The target is a PqqD family protein from Sphingomonadales, and the sequence used may be one domain of it. Its modelled binding site spans strands, helices and adjoining loops, with both hydrophobic and charged side chains.

Target sequence: MHATFVRAPDVPTAEFGDELAVMDLKSGAYIAFNRTAADIWKLLESPRSLEQLCETLERQYRIDPERCREDVEGLLRELEQMGVIHRRDG

The binder is a nanobody (VHH) of 118 residues, starting from: EVQLQASGGGLVQPGGSLRLSCAASGITTIPNGMSWYRQAPGKQREVVATINSDGSTDYQDSVEGRFTISRDMAKNTVYLQMNSLKPEDTAVYFCNARVGKYVDIYYWGQGTQVTVSS

Folding the sequences together gives this model.
């Protein structure tokens, strides 16, 4: 019983140095990802659960697991609200 | 949809004051930090002031003592009080919001023009 998340098709992206940006063409606003958030964006090419994302980041980075989960939950919430990822309940 | 609307810019004489505001809407998580940046023509965008979720603030050396960043949590709005303005403060001012600490994203909005000229 774990929801998964995956990127919506055809989301415009651009790289600016070490950052990745996603454009909301309707508003002209954009978001930029730091390197860690960009890694999550890349993983979401395939459906991933929150647990899978956190486990992957915890292996790659020395960060507090509880703070990592909070950050990833926040990221997923914002991306879903923007419509650039899809939630799949399973 | 997420919007960061910066306003309050204008033309002011040296020594004058302006108060910029940046209203955030559509962000479901309280930002971990919000910042003001500025960009003069032909120059790189640079951070001016930051207010973190714990209320702590940081300032660029050139503006410390003259600029004050503050926040109204109820309105999801951040302010930049700019006093003793100088011609070198002339720039487009942008605000951004950071969500997250280790895994974070930055929301950028439209800027507001500040011109300091006699």
């Amino acid at each position: 019983m774990h929801a998964t998340f995956v990127r919506a098709p055809d989301v415009p992206t651009a790289e600016f140095g070490d950052e990745l940006a996603v454009m909301d063409l309707k508003s002209g606003a954009y978001i930029a990802f730091n390197r860690t958030a960009a890694d999550i964006w890349k993983l979401l090419e395939s459906p991933r659960s929150l647990e899978q994302l956190c486990e992957t980041l915890e292996r790659q980075y020395r960060i507090d697991p509880e703070r990592c989960r909070e950050d990833v939950e926040g990221l997923l919430r914002e991306l879903e609200q923007m419509g650039v990822i899809h939630r799949r309940d399973g | 949809e997420v919007q960061l609307q910066a306003s309050g810019g204008g033309l002011v004489q040296p020594g004058g004051s302006l108060r910029l505001s940046c209203a955030a809407s559509g962000i479901t998580t309280i930002p971990n930090g919000m910042s003001w940046y500025r960009q003069a023509p032909g120059k790189q965008r640079e951070v001016v002031a930051t207010i973190n979720s714990d209320g702590s603030t940081d300032y660029q050396d050139s503006v410390e003592g003259r600029f004050t960043i503050s926040r109204d949590m109820a309105k999801n709005t951040v302010y930049l009080q700019m006093n003793s303005l100088k011609p070198e403060d002339t720039a487009v001012y942008f605000c951004n919001a950071r969500v997250g600490k280790y895994v974070d994203i930055y929301y950028w909005g439209q800027g507001t023009q500040v011109t300091v000229s006699s």

All structures and outcomes here are computed predictions, not measurements. Residues are numbered sequentially along each chain, not by an antibody scheme. Each candidate is made from, and compared with, the current lead, the best design so far. At first this is the starting design, which cannot be placed on the target with confidence.

## Candidate 1

Tyr102Pro, in the binder's CDR3, scores below the current lead. Proline removes an aromatic ring and restricts the backbone, but neither design docks reliably enough to show which matters.

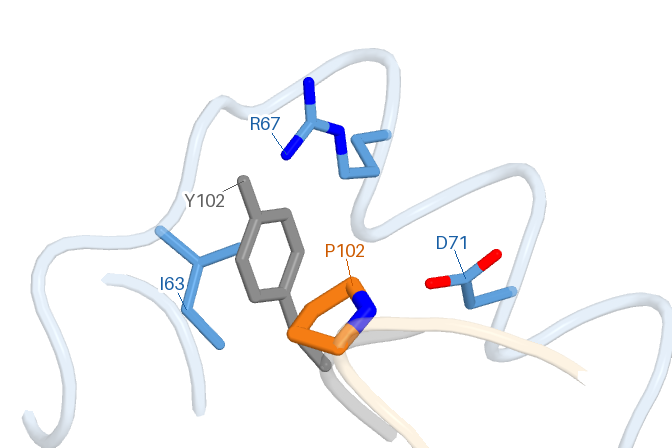
Tyr102Pro, with the old side chain in gray, the new one in orange and target residues Ile63, Arg67 and Asp71 in blue. These views use one predicted model apiece and draw its polar contacts as dashes; the text goes by what most predictions agree on, which may be fewer bonds.

## Candidate 2

The calculation disfavors Gly100Asn, also in CDR3. The loop may need glycine's flexibility or small size here, though there are no dependable contacts to confirm this.

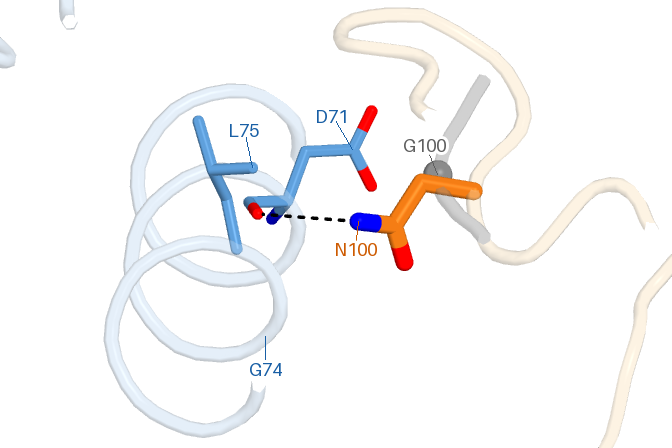
Gly100Asn with target Asp71, Gly74 and Leu75.

## Candidate 3

Asp58Lys/Lys101Arg scores about level with the current lead and is not kept. One swap reverses a charge in CDR2, and the other preserves a positive charge in CDR3. The binder's placement remains uncertain.

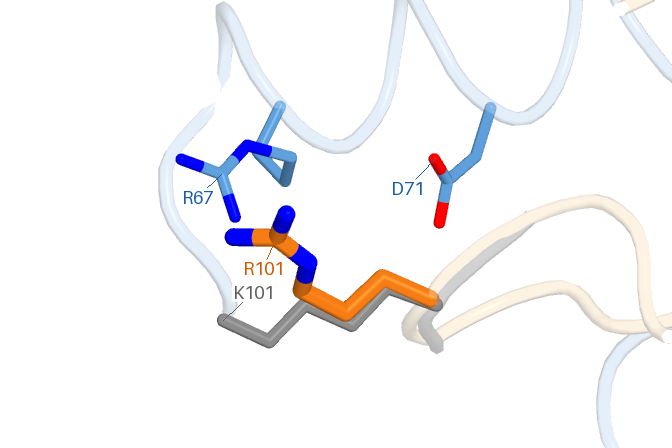
Lys101Arg with target Arg67 and Asp71.

## Candidate 4

Gly100Asp scores below the current lead, again without a settled pose. Neutral and acidic side chains of similar size have now both lost here, which suggests that giving up glycine matters more than charge.

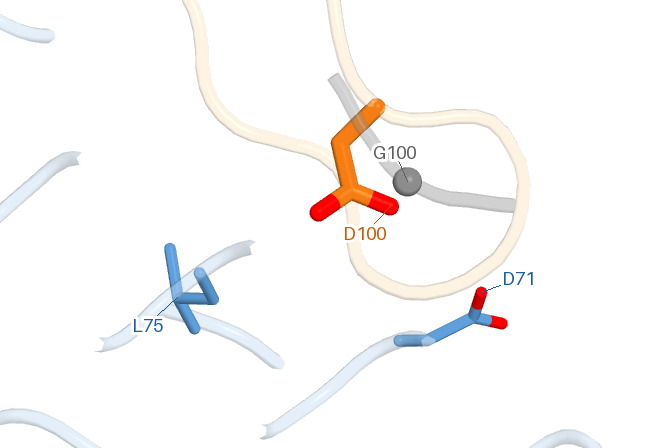
Gly100Asp with target Asp71 and Leu75.

## Candidate 5

Thr28Glu makes no appreciable difference and is set aside. It puts a longer, acidic side chain into CDR1, but no trustworthy interface emerges.

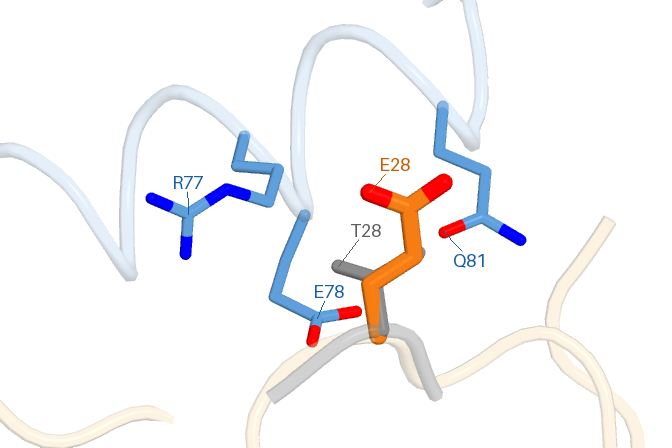
Thr28Glu with target Arg77, Glu78 and Gln81.

## Candidate 6

Ile27Lys/Thr29Asn is disfavored by the calculation. CDR1 trades a hydrophobic side chain for a charged one and a hydroxyl for an amide. The two effects cannot be separated, and the docking stays unresolved.

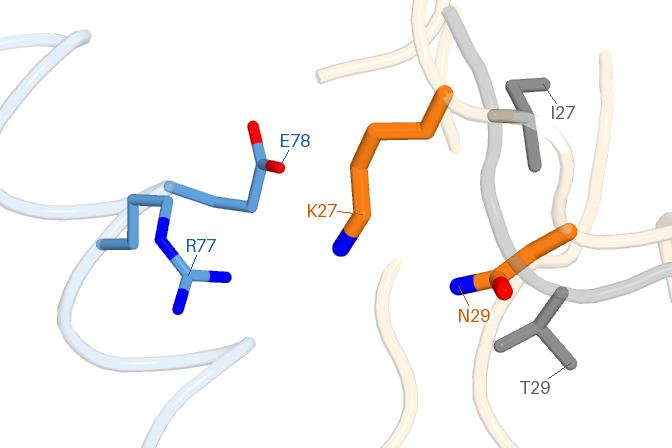
Ile27Lys/Thr29Asn with target Arg77 and Glu78, the old binder laid onto the new pose.

## Candidate 7

With Thr29Ser, the design scores much like the current lead, which stays. This CDR1 swap drops a methyl group and keeps the hydroxyl, leaving the pose in doubt.

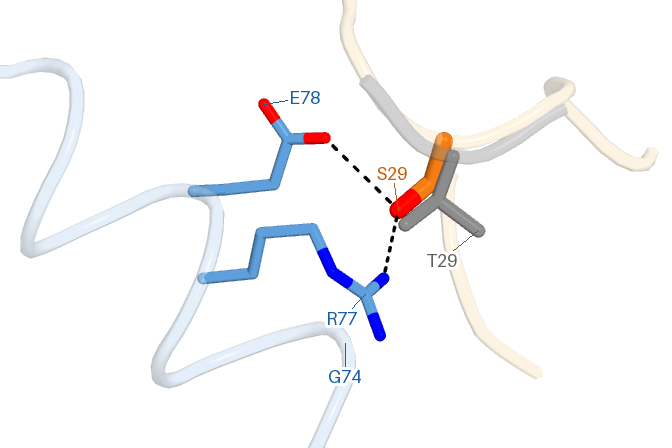
Thr29Ser with target Gly74, Arg77 and Glu78.

## Candidate 8

Gly100Arg/Ile105Met scores below the current lead. This fits the earlier losses at binder position 100, but the flexible methionine could also contribute, and no reliable contacts decide the matter.

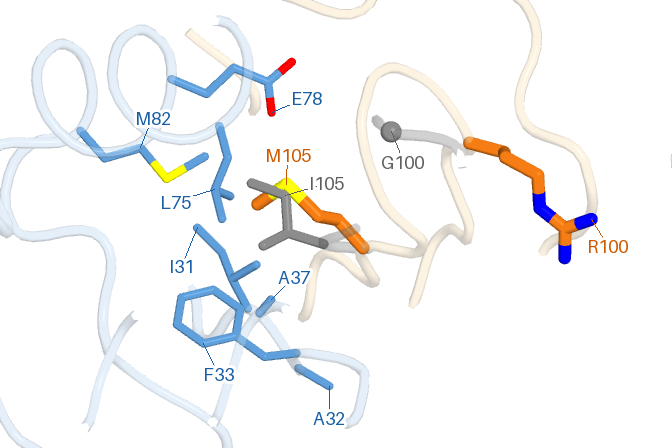
Gly100Arg/Ile105Met with target residues including Ile31, Phe33, Leu75 and Glu78.

## Candidate 9

The calculation is roughly indifferent to Tyr102Asn, which is not retained. The binder is still not firmly placed. Since asparagine also removes the ring, proline's earlier cost may have come from its effect on the backbone.

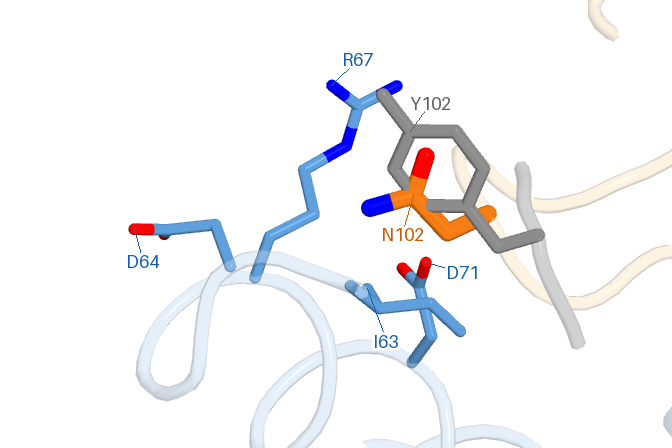
Tyr102Asn with target Ile63, Asp64, Arg67 and Asp71.

## Candidate 10

Asp104His/Tyr107Asn is disfavored, so the starting design remains the current lead. CDR3 gives up an acid and a tyrosine together, and there is no credible pose to explain the result.

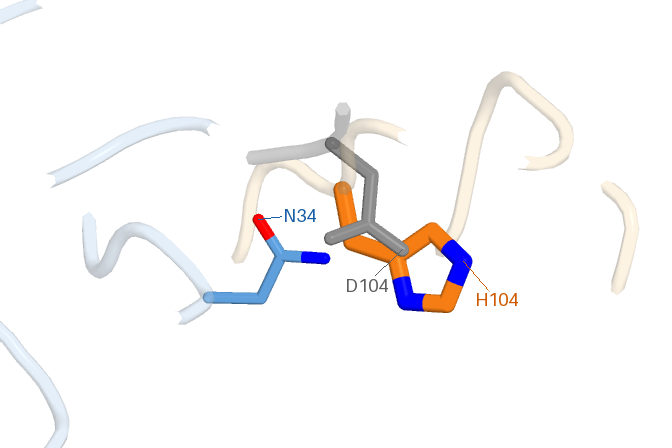
Asp104His with target Asn34.

## Candidate 11

Tyr106Phe scores above the starting design and becomes the current lead. The binder now takes a well-defined position. Its Phe106, in CDR3, forms a backbone-to-backbone hydrogen bond with target Ala32 and rests against Ala32 and Asn34.

Removing the hydroxyl may help CDR3 settle along the target strand in this sequence. Tyrosine could make the same backbone bond, however, so the contacts do not fully explain the gain.

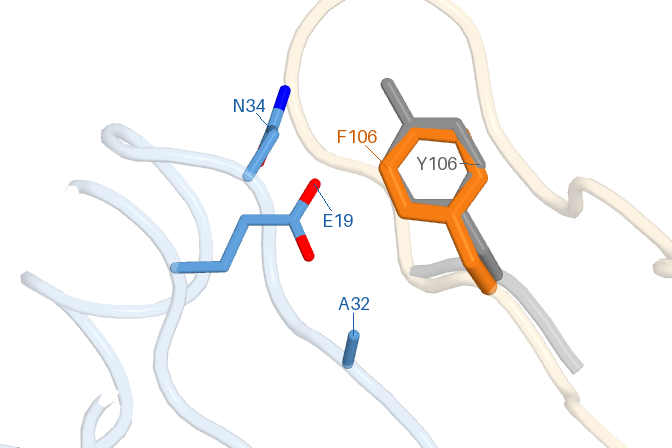
Tyr106Phe with target Glu19, Ala32 and Asn34.

## Candidate 12

Gly26Ser/Tyr107Ser scores far below the current lead. Before the swaps, the backbone of binder Gly26, in CDR1, hydrogen-bonds to target Gln81. Binder Tyr107, in CDR3, lies against target Ile31 and Glu78 and hydrogen-bonds to the latter.

Afterward, the pose is no longer dependable. Serine probably cannot cover the surface that the ring did, and replacing glycine may strain CDR1, but neither swap can be blamed alone.

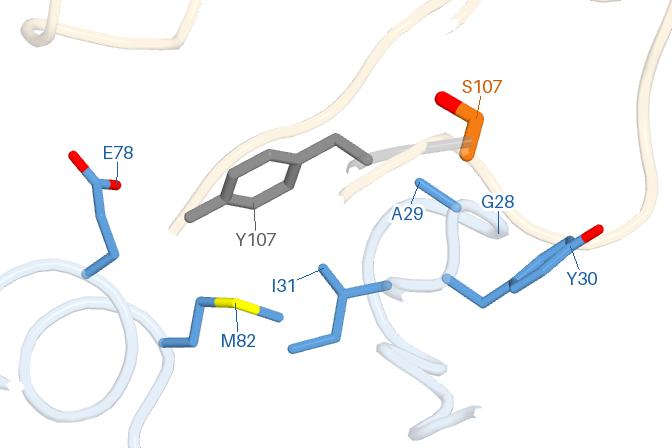
Tyr107Ser laid onto the earlier design's pose, with target residues including Ile31, Glu78 and Met82.

## Candidate 13

The calculation disfavors Tyr107Phe. The swap keeps the ring that meets target Ile31 and Glu78 but removes the hydroxyl, and the docking becomes uncertain. The hydrogen bond to Glu78 may therefore help hold this particular lead in place.

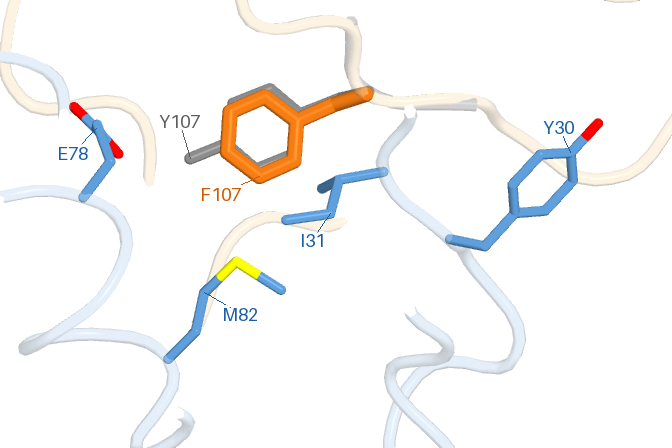
Tyr107Phe laid onto the earlier design's pose, with target Tyr30, Ile31, Glu78 and Met82.

## Candidate 14

Val103Tyr is strongly disfavored. In the current lead, this CDR3 valine nestles among target helix residues Thr36, Ala37, Ile40, Asp71 and Leu75, with a backbone hydrogen bond to Asp71. With tyrosine, no clear pose remains, plausibly because the ring is too large for a space that suits valine.

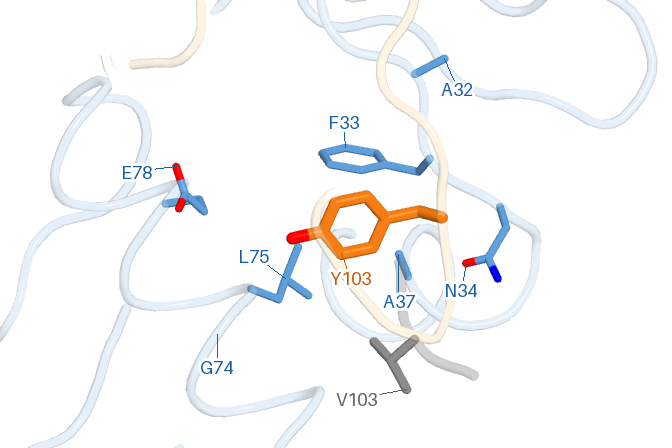
Val103Tyr laid onto the earlier design's pose, with target residues including Phe33, Ala37 and Leu75.

## Candidate 15

Thr28Trp scores below the current lead. Binder Thr28 touches target Arg77 and Gln81, hydrogen-bonds to Glu78 and Gln81, and also reaches Glu78 through its backbone. Tryptophan leaves the placement unsure. Its bulky ring probably cannot stand in for a small hydroxyl group against this polar helix surface.

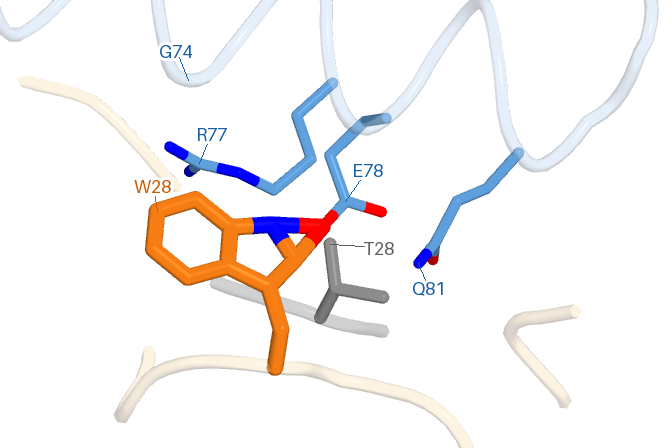
Thr28Trp with target Gly74, Arg77, Glu78 and Gln81.

## Candidate 16

Ile105Leu is favored by the calculation and joins Tyr106Phe in the current lead. Isoleucine at this CDR3 position contacts target Phe33, Leu75 and Glu78, whereas leucine contacts Ile31, Phe33 and Leu75. Moving the branch point away from the backbone appears to improve the fit in the hydrophobic patch between strand and helix.

Elsewhere, binder Val2 gains contact with target Leu25. Binder Gly26 loses its hydrogen bond to target Gln81, and binder Val103 no longer touches target Ile40.

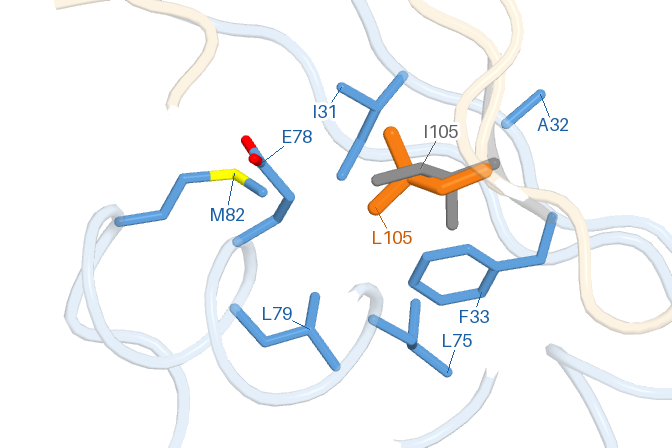
Ile105Leu with target residues including Ile31, Phe33, Leu75 and Glu78.

## Candidate 17

Asp104Ser/Tyr107Phe scores far above the current lead, and both swaps are carried forward. Binder Asp104 sits close to target Asp71, another negative charge. Serine removes that pairing while preserving the packing and backbone hydrogen bonds with target Asn34.

Binder Phe107 still lies against target Ile31 and Glu78, but gives up tyrosine's hydrogen bond to Glu78 and its contacts with Leu25 and Met82. Binder Leu105 now also reaches target Glu78 and Leu79.

Relief of charge repulsion is a plausible reason for the gain, but Asp104Ser is never tested alone, and removing the acid in Asp104His/Tyr107Asn did not help. Tyr107Phe lost by itself in an earlier lead, so its cost is either outweighed here or altered by the new residues at 104 and 105.

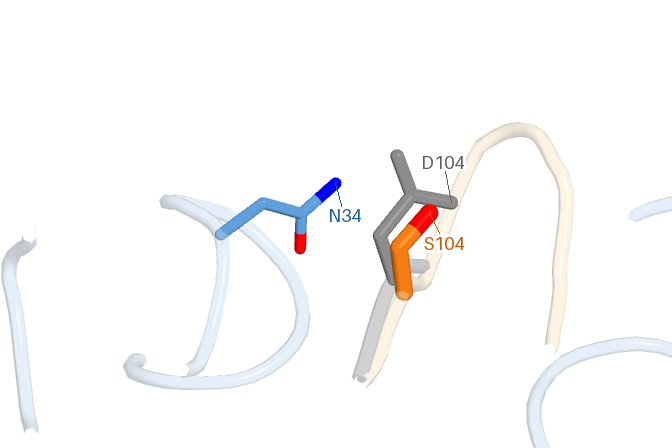
Asp104Ser with target Asn34.

## Candidate 18

Thr29Ser/Phe106Tyr scores on a par with the current lead and is not adopted. Binder Ser29 keeps threonine's side-chain and backbone hydrogen bonds to target Glu78, while losing the packing there and the bond to Arg77. Binder Tyr106 meets target Ala32 just as phenylalanine does, and binder Leu105 loses touch with target Leu79.

Unless the swaps offset each other, the established interface seems to accept either ring at 106, despite the earlier gain from phenylalanine.

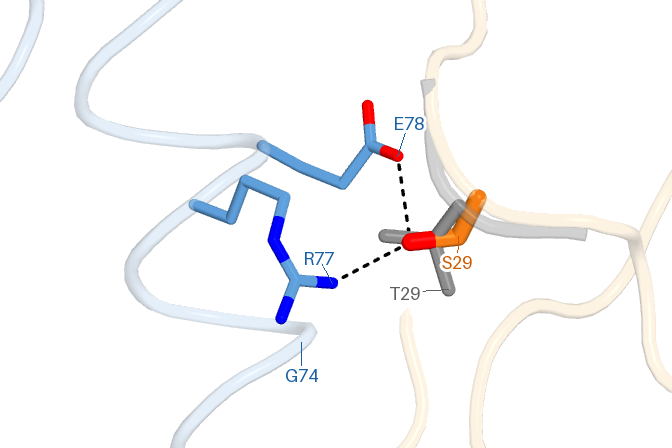
Thr29Ser with target Gly74, Arg77 and Glu78.

## Candidate 19

Thr29Gly scores below the current lead. Binder Thr29 hydrogen-bonds to target Arg77 and Glu78 and leans on Glu78, whereas glycine retains only the backbone bond to Glu78. Since serine is tolerated, the hydroxyl's bond to Glu78 is likely the important loss, though added flexibility may contribute.

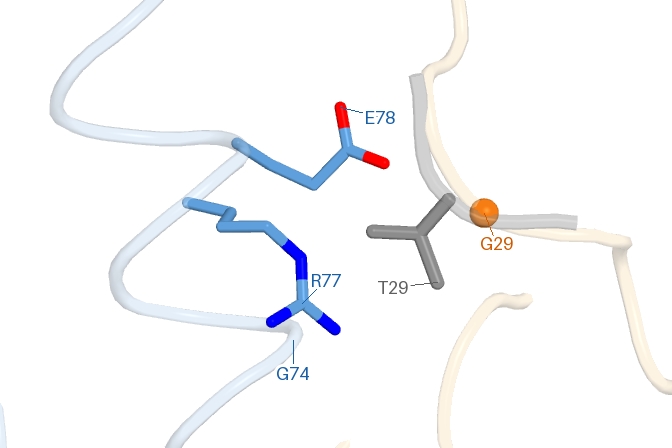
Thr29Gly with target Gly74, Arg77 and Glu78.

## The final design

Candidate 17 is the best overall, carrying Asp104Ser/Ile105Leu/Tyr106Phe/Tyr107Phe, all in CDR3. It scores far above the starting design, and its interface is predicted with confidence.

Final sequence: EVQLQASGGGLVQPGGSLRLSCAASGITTIPNGMSWYRQAPGKQREVVATINSDGSTDYQDSVEGRFTISRDMAKNTVYLQMNSLKPEDTAVYFCNARVGKYVSLFFWGQGTQVTVSS

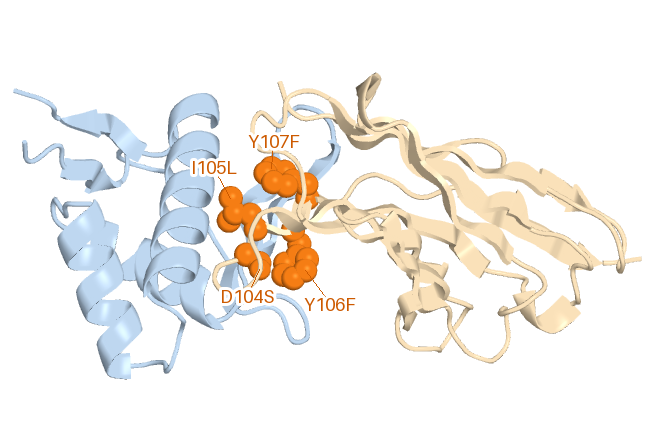
The final complex, with the target in pale blue, the binder in pale orange and side chains that differ from the start as orange spheres.

## What the target wants from a binder

The predictions favor a binder that runs alongside the target strand and the loop after it. Binder Ser104, Phe106 and framework Trp108 pair backbone to backbone with target Asn34, Ala32 and Tyr30, respectively. Just before this stretch, the backbone of binder residues 101 to 103 hydrogen-bonds to target Asp71.

The favored CDR3 side chains are a compact valine at 103 against the helices, a small neutral residue at 104 near target Asp71, and leucine at 105 among target Ile31, Phe33, Leu75 and Leu79. Aromatic rings suit 106 and 107, where the value of a hydroxyl appears to depend on the surrounding sequence. In CDR1, small hydroxyl-bearing residues at 28 and 29 suit target Arg77, Glu78 and Gln81.

The predictions argue against bulky rings at binder positions 28 and 103, glycine at 29 and, on the evidence of the starting design, proline at 102 or replacement of Gly100. An acid at 104 and small polar residues at 107 also look unfavorable, although that inference rests on paired swaps.